# Reshaping a nanobody against a Rho-binding antiterminator

The target is a Rho-binding antiterminator from Undibacterium, though the sequence used may be just one domain of it.

Target: MNNTPENTYRSVNCEFHDVLEALATRRQRCVLVYLAEDGSTQTCEALITDVYAKAGADYLRLDNASELRLDRLLQVDGERPEQFELRFPNR

The binder is a nanobody, a single antibody domain with three variable loops (CDR1, CDR2 and CDR3) on a framework.

Starting binder: QVQLQESGGGLVQAGGSLRLSCAASGTDIEFFPVGWYRQAPGKERELVAGIARLDRTKYADSVKGRFTISRDNAKNTVYLQMNSLKPEDTAVYYCAVILPYYYRGSEPKVYWGQGTQVTVSS

Predicted complex (target, then binder):
């Protein structure tokens, strides 16, 4: 367990990351639900072509060449990343 | 664009009940924490009740046993059932949805409704 600051990025849990890696390795098309920048939820069917880290965050690459940061990913084929904190800001 | 619309506020006698509704558009609240907050004149806004994934809830001590938060994902709506109301519950009630933007340098994005007035007379 490492307490080094992650500059507010929270990575997905290992089990979910393994699901993404497996889908990429098997070249299995999947249905992704993700949070867009305008706050809407978006759904797409795609092939995950890579899962990688850069600049302190984790990403996936899709077959349409788009990139998704993993903390925006809400669901993949019904699997949801675990959110560990029940946070309600005061303001 | 994400929008929240509260309804159900009003004037009620002490001991009475009200049910507040928060209808959301522009996002699916099923995926995110949603909270009811209140602000009385001269006081800071405070969390009253919150609901998150798997219907996990939390309540301020002052409302436990009297207020119940619930969610209807099909209607994209969160409710606050307020029973045994007291004059101290008088406030503007706001709903908020918390979107988890936890990337470097980012804070969670909170979308607020415009609020609904609850007034409890003695």
């Amino acid at each position: 367990m490492n307490n080094t600051p992650e500059n507010t990025y929270r990575s997905v849990n290992c089990e979910f990351h393994d699901v993404l890696e497996a889908l990429a390795t098997r070249r299995q098309r999947c249905v992704l639900v993700y949070l867009a920048e305008d706050g809407s939820t978006q759904t797409c069917e795609a092939l995950i072509t890579d899962v990688y880290a850069k600049a302190g965050a984790d990403y996936l690459r899709l077959d349409n060449a788009s990139e998704l940061r993993l903390d925006r990913l809400l669901q993949v084929d019904g699997e949801r990343p675990e959110q560990f904190e029940l946070r309600f800001p005061n303001r | 664009q994400v929008q929240l619309q509260e309804s159900g506020g009003g004037l009620v006698q002490a001991g009475g009940s009200l049910r507040l509704s928060c209808a959301a558009s522009g996002t699916d609240i099923e995926f995110f924490p949603v909270g009811w907050y209140r602000q009385a004149p001269g006081k800071e806004r405070e969390l009253v009740a919150g609901i998150a994934r798997l219907d996990r809830t939390k309540y301020a001590d002052s409302v436990k046993g009297r207020f119940t938060i619930s969610r209807d994902n099909a209607k994209n709506t969160v409710y606050l059932q307020m029973n045994s109301l007291k004059p101290e519950d008088t406030a503007v009630y706001y709903c908020a949805v918390i979107l988890p933007y936890y990337y470097r340098g980012s804070e969670p994005k909170v979308y607020w409704g415009q609020g609904t007035q609850v007034t409890v007379s003695s």

Residues are numbered sequentially along each chain, with no antibody numbering scheme. The site on the target includes strand residues Val33, Leu35, Gly39, Thr41 and Leu74, the helical Arg72, and a loop running from Arg80 to Arg91.

Every structure and binding outcome here is computed rather than measured. Each variant is built on the best design so far, called the reference, and compared with it.

## 1. Phe31Ile and Pro33Ile

Where Phe31Ile and Pro33Ile are made, predicted affinity falls steeply. In the reference, these CDR1 residues touch different patches: Phe31 lies against the target's Val33, Thr41 and Leu74, and Pro33 against its Phe88. The variant cannot be placed reliably on the target. Isoleucine is hydrophobic, but offers neither a flat ring nor proline's backbone restraint, so either swap could be responsible. Both are dropped.

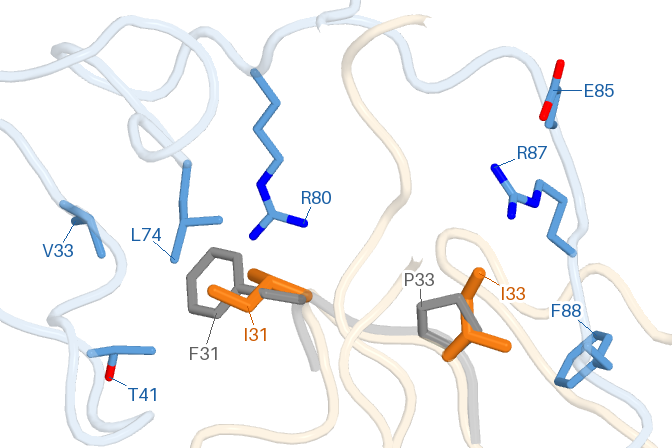
Phe31Ile and Pro33Ile overlaid on the earlier pose near target Val33, Leu74 and Phe88, with old side chains gray, new ones orange and target residues blue. The close-ups each come from a single predicted structure, whose polar contacts are dashed; a bond that most other predictions lack is treated as absent in the text.

## 2. Phe32Tyr and Arg104Asn

With Phe32Tyr and Arg104Asn, the complex is predicted to bind far less tightly than the reference. CDR1's Phe32 rests on the target's Leu35, Thr41 and Leu74, while Arg104 in CDR3 only grazes target Tyr9. No dependable binding geometry emerges. An added hydroxyl may be costly on this largely nonpolar patch, though the pairing leaves that unproven. The reference stands.

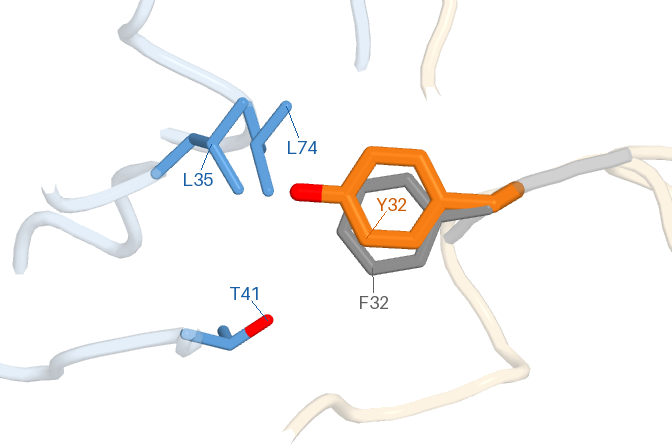
Phe32Tyr beside target Leu35, Thr41 and Leu74.

## 3. Lys58Pro and Tyr111Ala

Carrying Lys58Pro and Tyr111Ala, the binder is expected to bind much less readily. Lys58 in CDR2 lies along the target's Leu86 and Phe88, and Tyr111 in CDR3 brushes its Asp38 and Gly39. The variant's placement is uncertain. Proline removes a long side chain and may distort the backbone, while alanine removes a ring that could support CDR3. Neither is kept.

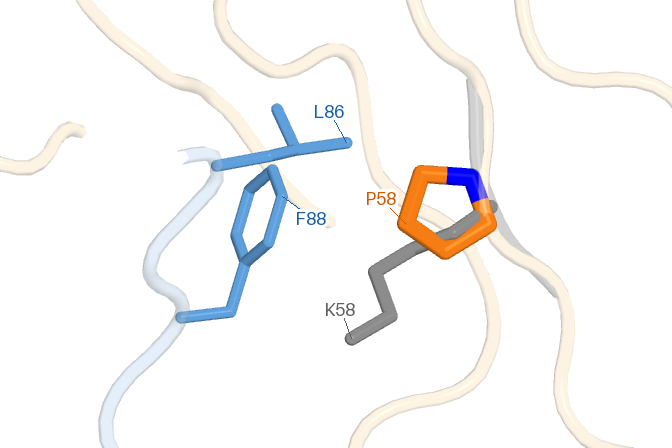
Lys58Pro overlaid on the earlier pose near target Leu86 and Phe88.

## 4. Leu99Tyr and Tyr111Trp

If the binder is given Leu99Tyr and Tyr111Trp, it is predicted to bind far worse. Leu99 in CDR3 fits against the target's Leu35 and Gly39, close to where Tyr111 skims the surface. Both swaps add bulk, and no convincing complex results. Crowding around Gly39 is a plausible cause, and the pair is set aside.

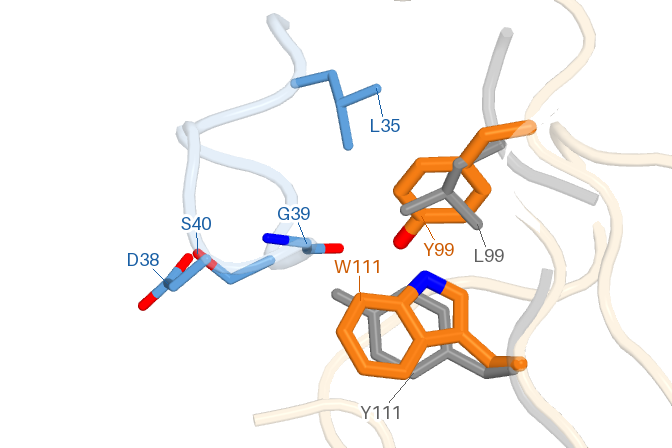
Leu99Tyr and Tyr111Trp overlaid on the earlier pose near target Leu35, Asp38 and Gly39.

## 5. Phe31Tyr and Phe32Lys

Together, Phe31Tyr and Phe32Lys push predicted binding sharply downward. The binder's neighboring phenylalanines cover the target's Val33, Leu35, Thr41 and Leu74, and without them it finds no trustworthy position. Burying a hydroxyl or a charge means stripping away water, a cost this surface probably cannot repay. Both phenylalanines stay.

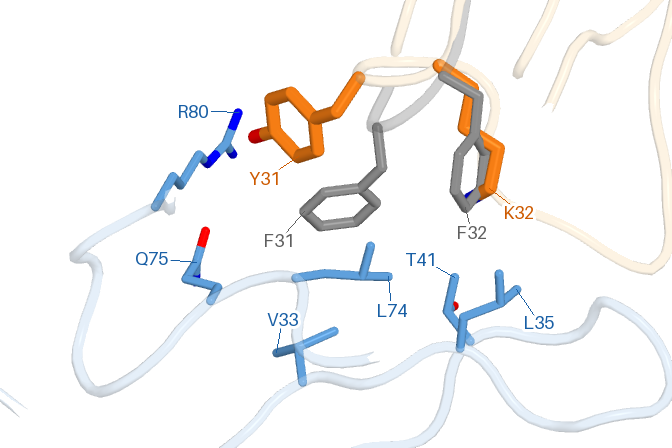
Phe31Tyr and Phe32Lys overlaid on the earlier pose near target Val33, Leu35, Thr41 and Leu74.

## 6. Arg53Ser

Predicted binding under Arg53Ser is improved. Arg53 in CDR2 presses against the target's Arg80, putting like charges side by side. Serine gives up that contact and forms a hydrogen bond with target Gln83. This swap stands alone, so the gain belongs to it, probably through both relieved repulsion and the new bond. The variant becomes the reference.

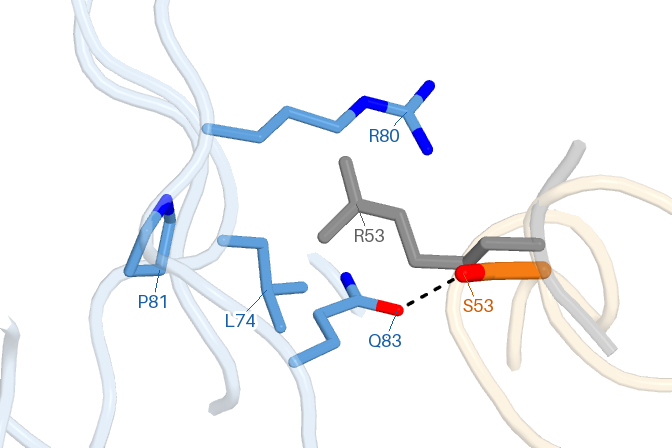
Arg53Ser with target Arg80 and Gln83.

## 7. Tyr103Asn and Pro108Glu

Where Tyr103Asn and Pro108Glu are made, modelled affinity climbs. Neither CDR3 position holds a steady contact in the reference. Afterward, Asn103 lightly touches the target's Glu37, and Glu108 just reaches its Arg87 and Pro89.

The larger change involves the binder's unaltered Tyr102, which now lies against target Ala36 and Glu37 and makes a backbone hydrogen bond to Arg72. The swaps may help by letting the loop settle differently, though their shares cannot be separated. Both join the reference.

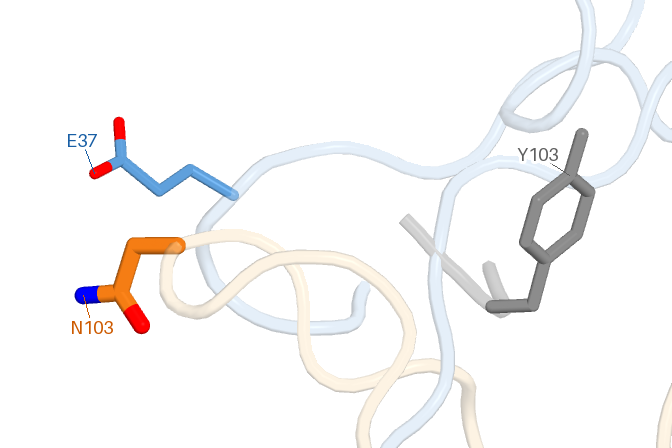
Tyr103Asn near target Glu37, with the old binder overlaid on the new pose.

## 8. Ile51Met and Tyr111Arg

The Ile51Met and Tyr111Arg variant is predicted to bind far less tightly than the reference. In CDR2, methionine grazes the target's Phe88 just as isoleucine does, while Arg111 loses tyrosine's light touch on Asp38 and Gly39.

The binder's Tyr102 gains contact with target Arg69, but Ala52 leaves target Leu86, Leu99 leaves Gly39, and framework Tyr37 loses a hydrogen bond to the Phe88 backbone. These scattered losses suggest that one or both swapped residues help position their neighbors. Neither swap is carried forward.

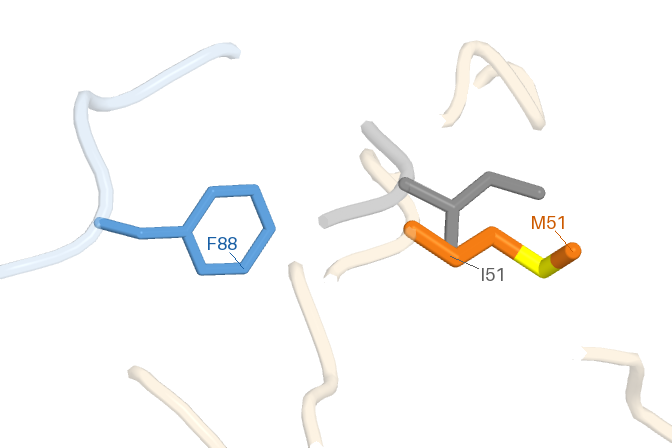
Ile51Met beside target Phe88.

## 9. Phe31Leu

With Phe31Leu, the binder is expected to bind much less readily. The reference's Phe31 spans the target's Val33, Leu74, Gln75 and Arg80, whereas the leucine variant has no reliable placement. With no second swap to share the blame, this shows that hydrophobicity alone is not enough here. The ring's breadth and shape probably matter, and Phe31 remains.

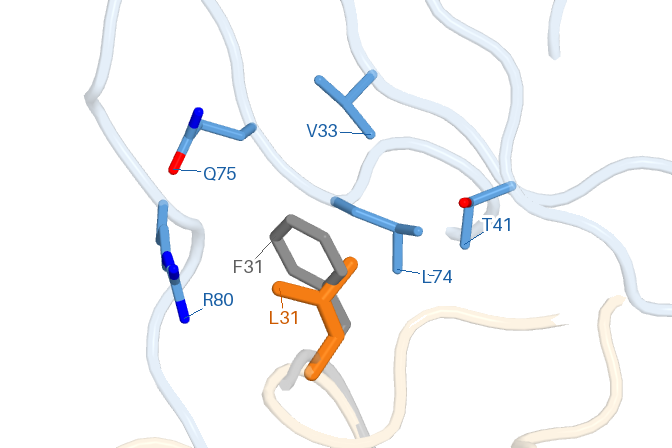
Phe31Leu overlaid on the earlier pose near target Val33, Leu74, Gln75 and Arg80.

## 10. Gly50Arg and Ile51Phe

Given Gly50Arg and Ile51Phe, the binder is predicted to bind worse. Both original CDR2 residues skim the target's Phe88, and neither larger replacement keeps a steady contact. The binder shifts, perhaps to accommodate the bulk. Its Leu54 reaches target Glu82 and Gln83, but Phe32 comes off Leu35, and Pro33 and Tyr37 lose their packing and backbone hydrogen bond, respectively, with Phe88. The reference is unchanged.

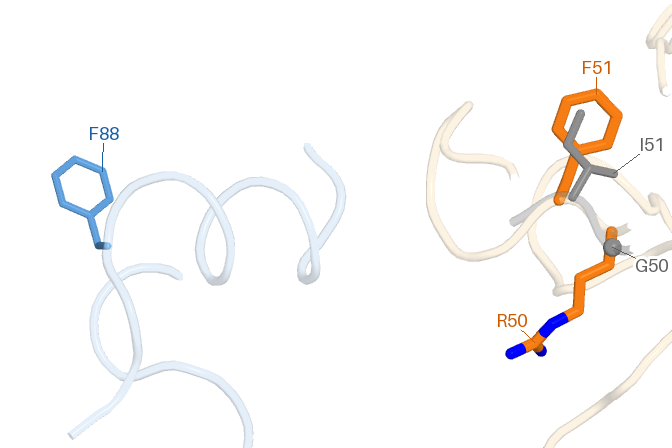
Gly50Arg and Ile51Phe with target Phe88.

## 11. Phe32Tyr and Ser106Lys

Phe32Tyr with Ser106Lys drives predicted binding steeply downward. Phe32 sits on the target's Leu35, Thr41 and Leu74, while Ser106 in CDR3 touches target Thr8 and hydrogen-bonds to its backbone. The variant yields no credible arrangement. Phe32Tyr has now fared badly with different partners, which casts suspicion on its hydroxyl, although replacing the small serine could also hurt. Both swaps are discarded.

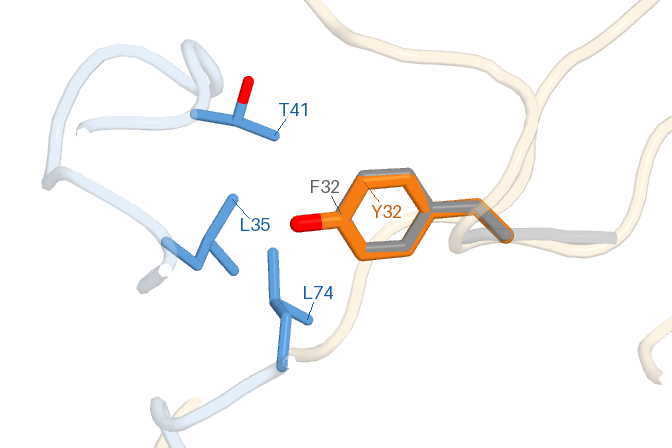
Phe32Tyr overlaid on the earlier pose near target Leu35, Thr41 and Leu74.

## 12. Leu54Ser and Gly105His

Predicted binding under Leu54Ser and Gly105His is roughly preserved. Leu54 in CDR2 has no steady partner, and serine only brushes the target's Gln83. In CDR3, position 105 trades a faint contact with target Arg69 for one with Thr8.

The binder also loses Tyr37's bond to the Phe88 backbone, Pro100's contact with Leu35 and Tyr102's with Ala36, so these seem dispensable here. Without a clear gain, the reference stays.

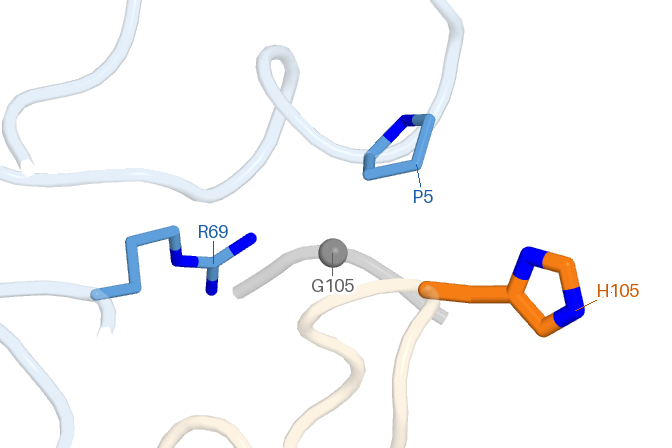
Gly105His with target Pro5 and Arg69.

## 13. Tyr101Val and Tyr102Arg

Where Tyr101Val and Tyr102Arg are made, computed affinity drops a long way. In CDR3, Tyr101 grazes the target's Arg72, and Tyr102 engages Ala36, Glu37 and Arg72. Neither replacement holds a steady contact, and the binder moves, pulling Phe32 and Pro100 off target Leu35. A new salt bridge from binder Glu108 to target Arg87 does not compensate. One or both rings may help seat the loop, and both are retained.

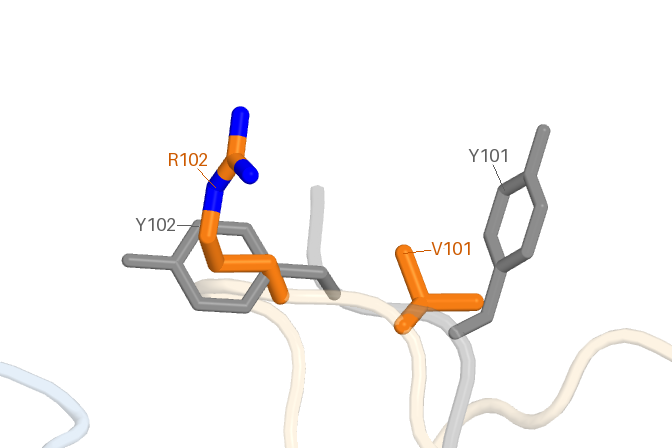
Tyr101Val and Tyr102Arg, with the old binder overlaid on the new pose and no target residue close enough to draw.

## 14. Leu54Asp and Gly105Asp

The complex carrying Leu54Asp and Gly105Asp is predicted to bind more tightly than the reference. Leu54 has no steady contact and Gly105 merely brushes target Arg69, and neither aspartate finds a lasting partner. Elsewhere, the binder's Glu108 forms a salt bridge with target Arg87, while Tyr102 stops packing against Arg72.

Local contacts do not explain the gain, and the same bridge appeared in variant 13. Added negative charge may suit this arginine-rich site at longer range, which would fit the neutral result with serine and histidine. Both swaps enter the reference.

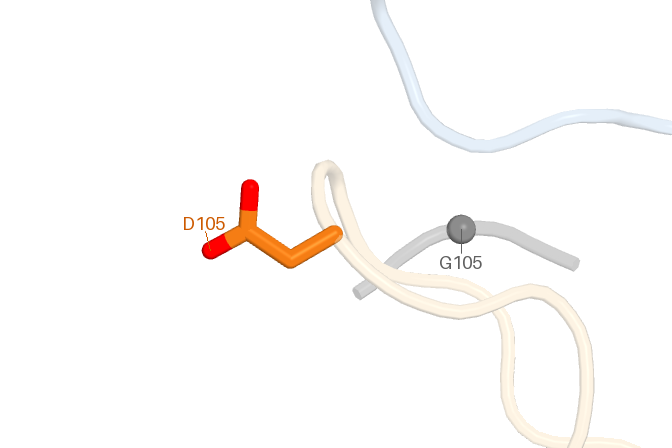
Gly105Asp, with the old binder overlaid on the new pose and no target residue close enough to draw.

## 15. Thr27Gln and Ser53Asn

Bearing Thr27Gln and Ser53Asn, the binder is expected to bind far less readily. In CDR1, Gln27 keeps threonine's hydrogen bond to the target's Gly39 backbone and adds one to Thr41. Asn53 touches target Gln83 but lacks serine's hydrogen bond.

The binder's Asp28 and Phe32 lose their respective bond and packing with Thr41, and Val2 leaves Gly39. New contacts from binder Glu30 to Arg80 and Tyr37 to Asn90 fall short. The longer glutamine may displace its neighbors, though Asn53 could matter as much. Neither is adopted.

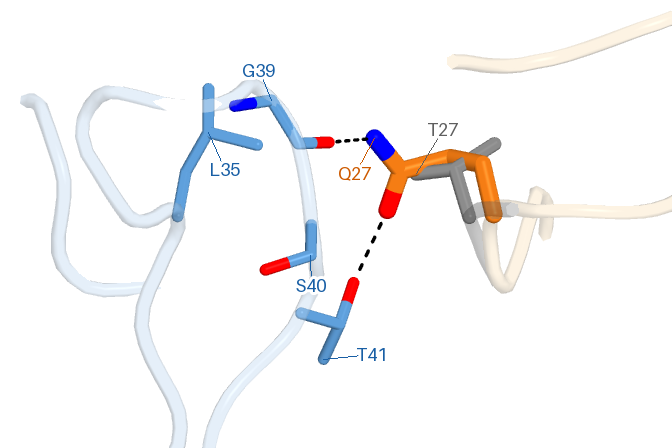
Thr27Gln near target Gly39, Ser40 and Thr41.

## 16. Asp28Asn

If the binder is given Asp28Asn, it is predicted to bind about the same. The similarly sized asparagine still rests on the target's Thr41 but loses the hydrogen bond, while binder Tyr102 regains its packing on Arg72. Neither the charge nor the bond at this CDR1 position appears essential. The reference keeps Asp28.

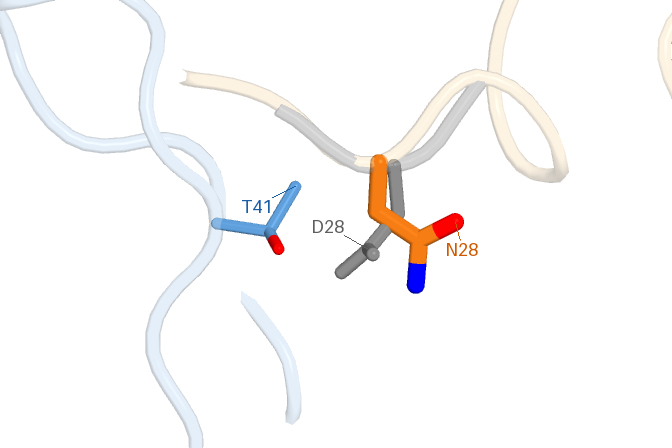
Asp28Asn beside target Thr41.

## What this target wants from a binder

The best design is variant 14, combining Arg53Ser, Leu54Asp, Tyr103Asn, Gly105Asp and Pro108Glu. Its predicted binding is far better than the starting binder's, though confidence in the modelled interface is only moderate.

Final binder: QVQLQESGGGLVQAGGSLRLSCAASGTDIEFFPVGWYRQAPGKERELVAGIASDDRTKYADSVKGRFTISRDNAKNTVYLQMNSLKPEDTAVYYCAVILPYYNRDSEEKVYWGQGTQVTVSS

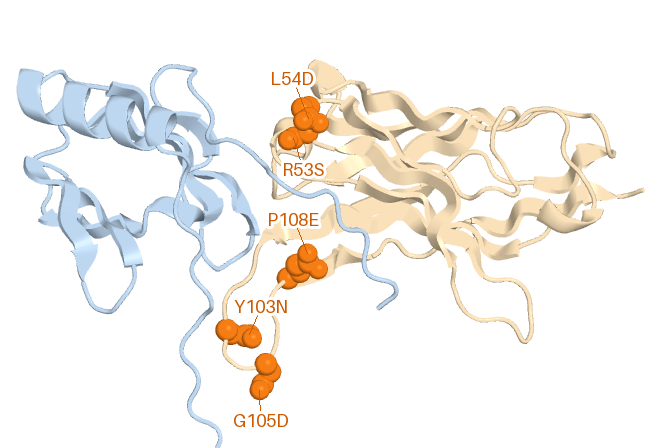
The final complex, with the target pale blue, the binder pale orange and side chains that differ from the start as orange spheres.

The predictions favor hydrophobic cover over the target's Val33, Leu35 and Leu74, supplied by the binder's Phe31, Phe32 and Leu99. The evidence is firmest for the ring at 31, since the others were only changed in pairs. Binder Pro33, Tyr37, Leu47 and Ile98 form another largely nonpolar patch around target Phe88 and Pro89.

Around these patches, the predictions favor small polar residues and acids: binder Ser53 bonds to Gln83, Thr27 to the Gly39 backbone, and Glu30 and Glu108 pair with Arg80 and Arg87. The aspartates at binder positions 54 and 105 help as a pair, apparently indirectly.

They disfavor a positive charge beside target Arg80 and, less conclusively, polar groups on the binder's phenylalanines, extra bulk at 50, 51 or 99, and replacing the CDR3 tyrosines at 101, 102 or 111.